The target was an HTH cro/C1-type domain-containing protein from Microbulbifer: MTQKRNNSVLDEAVRVLGSSAELARAIVVSPAFVSQMRSGAKAIPPKLCKKIELATQRVVTRARLRPDVFGPLDDQVSIEIQQAN

The starting binder was a nanobody: QVQLVETGGGLVQAGGSLRLSCAASGRSISKFVMAWFRQAPGTEREFVALIFVHGITRYADSVKGRFVISRDNDKNMAYLQMNSLKSEDTAIYYCGATRIGLPGLIEDSKNIEYWGQGTQVTVSS

Co-folded model of the target and the binder:
Amino acid sequence: MTQKRNNSVLDEAVRVLGSSAELARAIVVSPAFVSQMRSGAKAIPPKLCKKIELATQRVVTRARLRPDVFGPLDDQVSIEIQQAN
Amino acid sequence: QVQLVETGGGLVQAGGSLRLSCAASGRSISKFVMAWFRQAPGTEREFVALIFVHGITRYADSVKGRFVISRDNDKNMAYLQMNSLKSEDTAIYYCGATRIGLPGLIEDSKNIEYWGQGTQVTVSS
Repeated sequence: MTQKRNNSVLDEAVRVLGSSAELARAIVVSPAFVSQMRSGAKAIPPKLCKKIELATQRVVTRARLRPDVFGPLDDQVSIEIQQAN
Repeated sequence: QVQLVETGGGLVQAGGSLRLSCAASGRSISKFVMAWFRQAPGTEREFVALIFVHGITRYADSVKGRFVISRDNDKNMAYLQMNSLKSEDTAIYYCGATRIGLPGLIEDSKNIEYWGQGTQVTVSS
């Protein structure tokens, strides 16, 4: 039985952005959906991981948000794409 | 709109310290990432340090361990404590402010919304 913080990486994203409401606004989802992701009731969709990463200025990376989907190579690609813009 | 004014620049001996201040007016910085960039003659403006709304910081590798960025939202101020200064730190230092959540890397100067006028730091050997 795992008794861990619901989503400590996403909690860090909330702290970076200032609030759950600011995170919701930045990634264009409802505050309720952010709450569900933080509690573990909903998984973080892989598509939102890039949005969260960019919104937090890479403080929180997609590989940290969903390590089952993304790895270090995905972080490198994200950095290169962002820097080209 | 936000106006930023840097102070604290000057001439300092290598190994010395300086503290730069950035006074903001017009709006509270409480919703802004605050940053310091610098520009040496003949170069592009380069990232030095940034501090997020609630205190998380990021540094360029060249200054990590020597420089400390901080903020005081109540006074509408940001600061850059520069220690163990080297001649290669000689530059005009600019305070920048940008809102969190916008696209683009804020270590890229083109993505900074507001700039100060800059303050000269000269490190003599």

The site comprised helical target residues R15, V16, L17, E22, A26, K51, L54, A55 and T56, and loop residues Q57, R58 and V59, a mixture of aliphatic surface and polar groups. Numbering runs sequentially along each chain, without an antibody scheme. All structures and binding effects were computed, not measured, and may be mistaken.

## Step 1: positions 104 and 105

Changing G to K at position 104 and L to P at position 105, in CDR3, was predicted to improve binding greatly. The starting nanobody had no reliable placement on the target. Now the K104 backbone hydrogen-bonded to target Q57, which P105 grazed. Losing glycine and gaining proline may both have stiffened the loop. This became the running best.

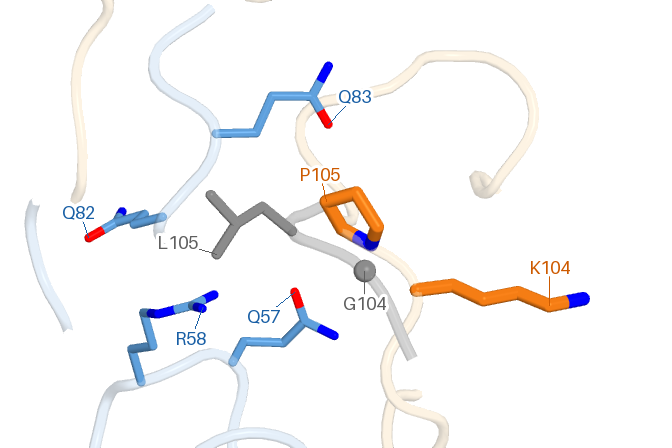
G to K at position 104 and L to P at position 105 near target Q57 and R58, with old side chains gray, new ones orange and target residues blue. Dashes in these pictures mark polar contacts in a single prediction; the text goes by what most predictions agree on, which may be fewer bonds.

## Step 2: positions 52, 54, 103 and 105

A variant with F to L at position 52, H to R at position 54, P to A at position 103 and P to L at position 105 ranked far lower and was dropped. No convincing complex emerged. In CDR2, F52 had rested against target V16, Q57 and V59, and H54 had hydrogen-bonded to target E12; in CDR3, P103 had met target L54. Several supports were thus disturbed together.

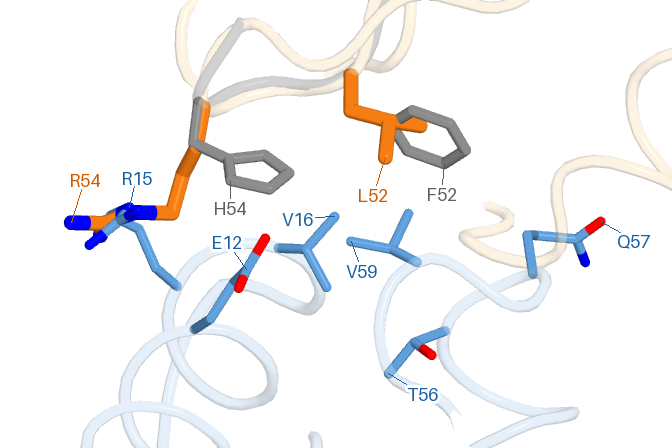
F to L at position 52 and H to R at position 54, overlaid on the earlier pose near target E12, V16 and V59.

## Step 3: positions 33 and 105

V to I at position 33, in CDR1, with P to L at position 105, was expected to reduce affinity. I33 only brushed target Q57, while L105 made fuller contact than proline had, against target L54, Q57 and R58. However, the binder shifted, and its H54 left target R15 and V16. That loss may have outweighed the new packing. Neither change was kept.

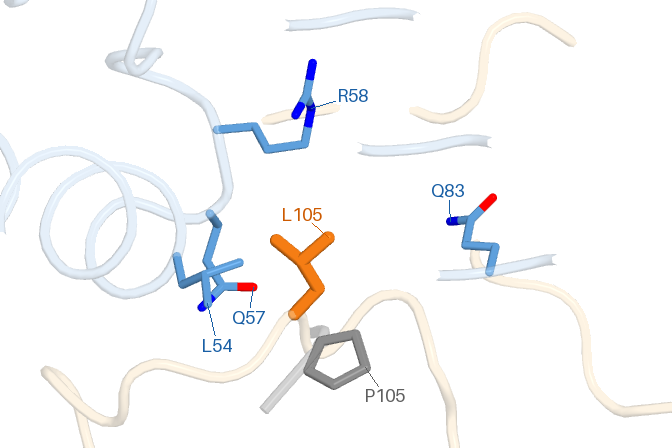
P to L at position 105 beside target L54, Q57 and R58.

## Step 4: positions 105 and 106

P to R at position 105 and I to V at position 106 were predicted to impair binding severely and were discarded. I106 had held target Q57 through packing and a backbone hydrogen bond, whereas the variant could not be placed reliably. A looser loop or a shorter side chain could have been responsible.

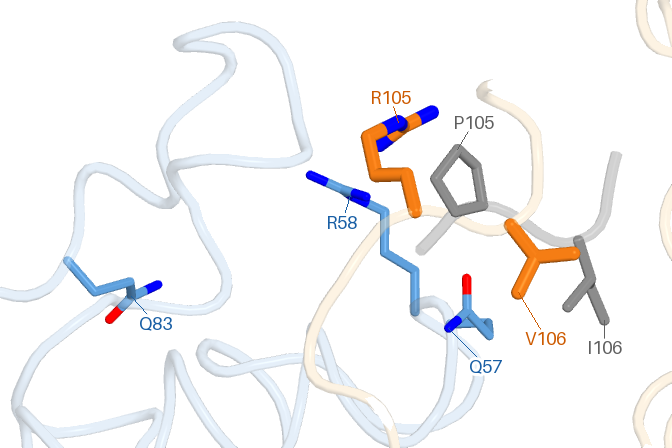
P to R at position 105 and I to V at position 106 near target Q57 and R58.

## Step 5: positions 58, 99 and 106

With R to Y at position 58, R to N at position 99 and I to T at position 106, the design ranked far lower, so the running best stood. Its placement became uncertain. R99 had lacked a lasting contact, but binder R58 and I106 had both hydrogen-bonded to target Q57, making their replacement the likelier cause.

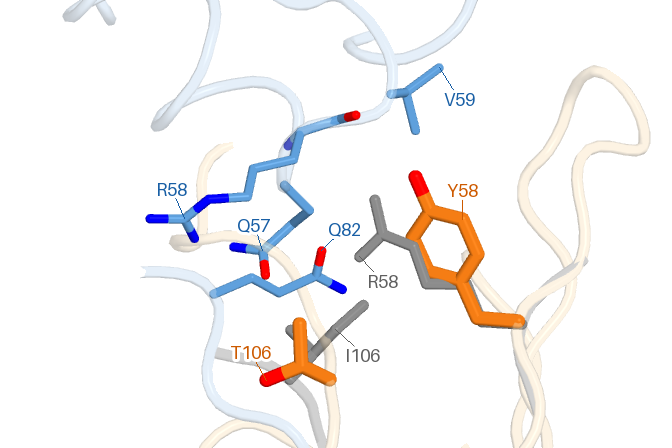
R to Y at position 58 and I to T at position 106, overlaid on the earlier pose near target Q57, R58 and V59.

## Step 6: positions 54, 98 and 103

H to K at position 54, T to A at position 98 and P to V at position 103 were together expected to enhance affinity. In a shifted pose, K54 traded histidine's contacts with target E12, R15, V16 and V59 for packing and a hydrogen bond at the backbone of target G18. V103 reached target K51 as well as L54, plausibly a better fit for a branched aliphatic group. Position 98 made no stable contact before or after. All three changes were carried forward.

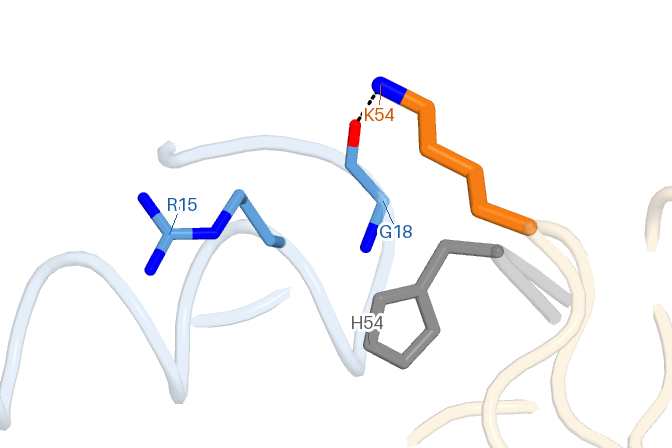
H to K at position 54 near target R15 and G18, with the old binder overlaid on the new pose.

## Step 7: positions 52 and 106

F to L at position 52 and I to Q at position 106 were predicted to impair binding sharply and were rejected. No dependable pose remained. F52 had spanned target V16, T56 and Q57, a surface leucine might cover poorly, while glutamine put a polar group where I106 had packed against target Q57.

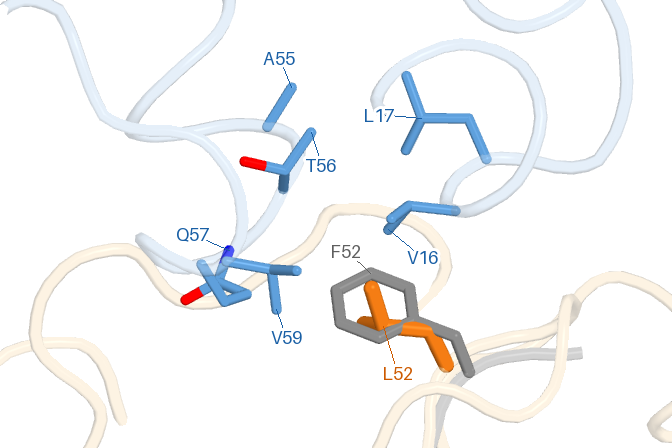
F to L at position 52, overlaid on the earlier pose near target V16, T56 and Q57.

## Step 8: positions 54, 105 and 106

Combining K to N at position 54, P to A at position 105 and I to L at position 106 gave a design that ranked far lower and was set aside. N54 hydrogen-bonded to the target backbone at R15 instead of G18, and positions 105 and 106 kept their contacts. Binder L102 lost its backbone hydrogen bond to target Q57, suggesting a subtle distortion of CDR3.

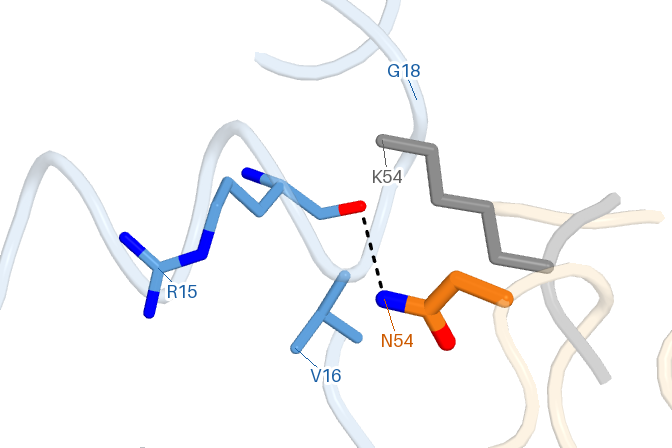
K to N at position 54 beside target R15, V16 and G18.

## Step 9: positions 99, 103 and 109

R to K at position 99, V to P at position 103 and S to D at position 109 were expected to reduce affinity greatly. K99 eased a close approach of like charges at target R25, and D109 made no lasting contact. P103, however, only skimmed target L54 and A55, and binder I100 left target E22. Lost packing may have mattered more than relieved repulsion. The running best stayed.

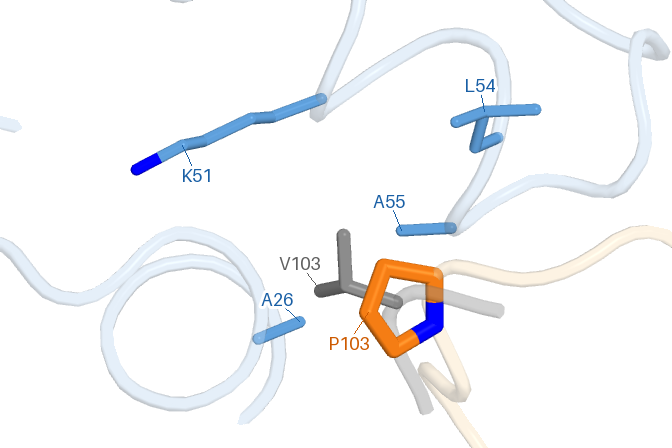
V to P at position 103 near target K51, L54 and A55.

## Step 10: positions 52 and 106

The design with F to Y at position 52 and I to F at position 106 ranked far lower and was not kept. The former packing around target Q57 gave way to an uncertain pose. The added hydroxyl or the bulky new ring may have been hard to accommodate.

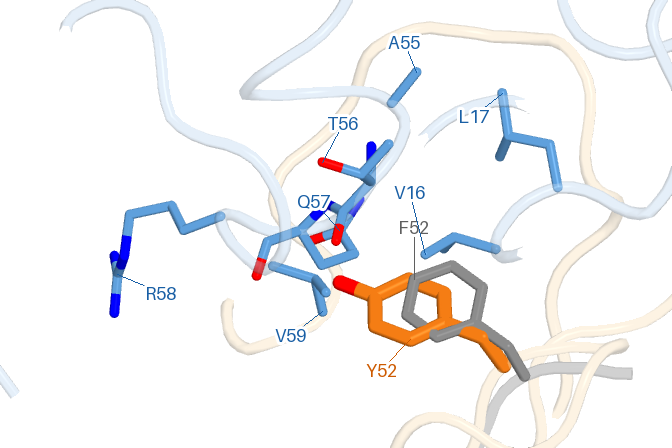
F to Y at position 52, overlaid on the earlier pose near target V16, T56 and Q57.

## Step 11: positions 50, 52 and 56

L to I at position 50, F to N at position 52 and I to V at position 56 were predicted to impair binding substantially. The binder moved, with position 50 losing target Q57 and position 56 losing target V16 and V59. N52 met target V59 and hydrogen-bonded to the Q57 backbone, apparently poor compensation for the lost nonpolar contact. These CDR2 changes were dropped.

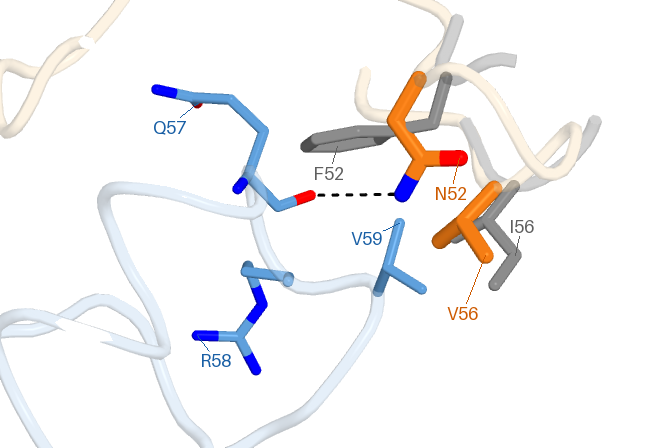
F to N at position 52 and I to V at position 56 near target Q57 and V59, with the old binder overlaid on the new pose.

## Step 12: positions 54 and 58

K to Q at position 54 and R to K at position 58 were expected to reduce affinity steeply and were discarded. Q54 lacked lysine's hydrogen bond to target G18, a possible cause. K58 preserved the bond to the target Q57 backbone and no longer crowded the like charge of target R58, but also stopped packing against that residue.

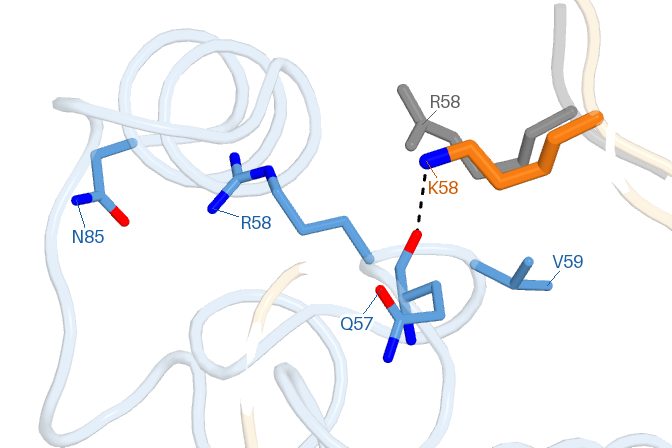
R to K at position 58 beside target Q57, R58 and V59.

## Step 13: positions 53 and 102

After V to P at position 53 and L to I at position 102, the design ranked higher and became the running best. The local contacts did little to explain this: P53 gave up faint contacts, and I102 retained the backbone hydrogen bond to target Q57. Elsewhere, K31 in CDR1 gained a salt bridge to target E22, so the benefit may have been indirect.

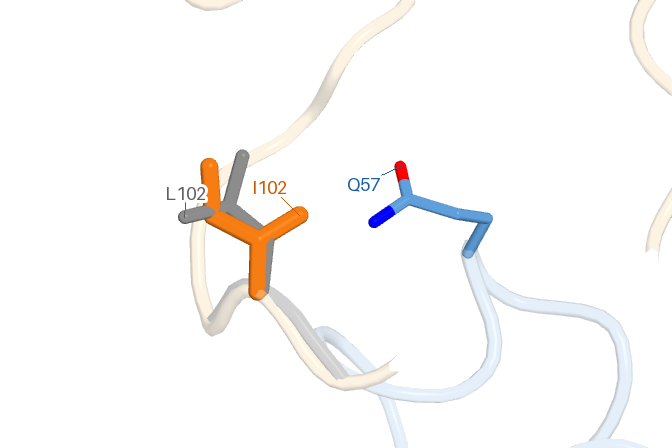
L to I at position 102 beside target Q57.

## Step 14: positions 50, 100 and 101

L to G at position 50, I to V at position 100 and G to A at position 101 were predicted to impair binding heavily and were rejected. No credible placement was found. I100 and G101 had only brushed the target around L17, whereas L50 had leaned on target Q57. Removing that side chain, or restricting the backbone at position 101, could have unsettled the interface.

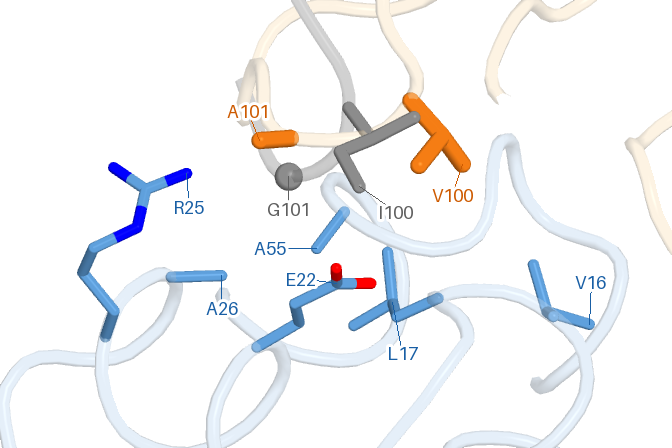
I to V at position 100 and G to A at position 101 near target L17, E22 and A26.

## Step 15: positions 56 and 101

I to A at position 56 and G to R at position 101 left the ranking essentially unchanged. R101 formed a salt bridge to target E22 but lay near the positive target R25, and binder K31 lost its own bridge. A56 kept target V16 but lost V59. Gains and losses seemed to cancel, and the running best was retained.

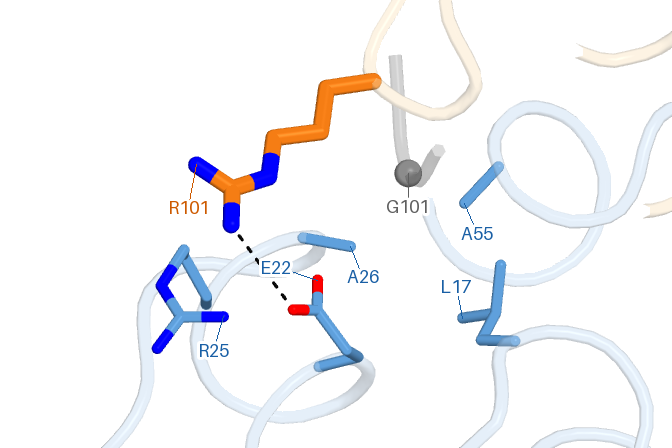
G to R at position 101 near target E22 and R25.

## Step 16: positions 54, 56, 100 and 107

K to N at position 54, I to T at position 56, I to V at position 100 and E to S at position 107 were expected to enhance affinity and were kept. K54 had by now merely rested on target G18, whereas N54 hydrogen-bonded to the target R15 backbone. Binder T56 preserved contact with target V16 and V59, V100 settled against target L17, and F52 gained target V59. Position 107 still only grazed target Q57. N54 and V100 had each appeared in a rejected design, so their effects probably depended on the accompanying changes.

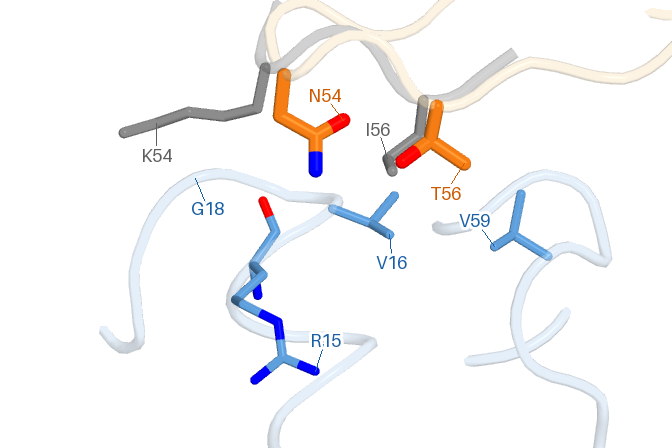
K to N at position 54 and I to T at position 56 near target R15, V16 and V59.

## What the target favored

Step 16 gave the best design overall, which ranked far higher than the start and had a confidently modelled interface: QVQLVETGGGLVQAGGSLRLSCAASGRSISKFVMAWFRQAPGTEREFVALIFPNGTTRYADSVKGRFVISRDNDKNMAYLQMNSLKSEDTAIYYCGAARVGIVKPISDSKNIEYWGQGTQVTVSS

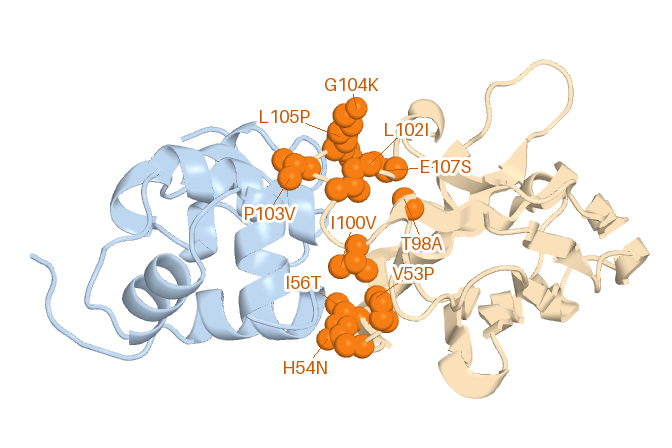
The final complex, with the target pale blue, the binder pale orange and side chains that differ from the start as orange spheres.

The predictions favored a binder that surrounded target Q57, with hydrogen bonds from binder R58 and the backbone of K104 and I106, and packing from L50, F52 and I106. Phenylalanine at position 52 also covered target V16, T56 and V59, aided by a branched side chain at position 56. Valines at positions 100 and 103 suited the surfaces at target L17 and L54. Around this core, the preferred binder had a hydrogen-bonding group at position 54, a positive charge at position 31 facing target E22, and proline at position 105, probably for loop shape.

The predictions argued against replacing binder L50, F52, R58, P105 or I106, even with similar residues. Every such variant ranked lower, although none tested one change alone. They also gave no reward to the salt bridge from position 101, which came at the expense of existing contacts.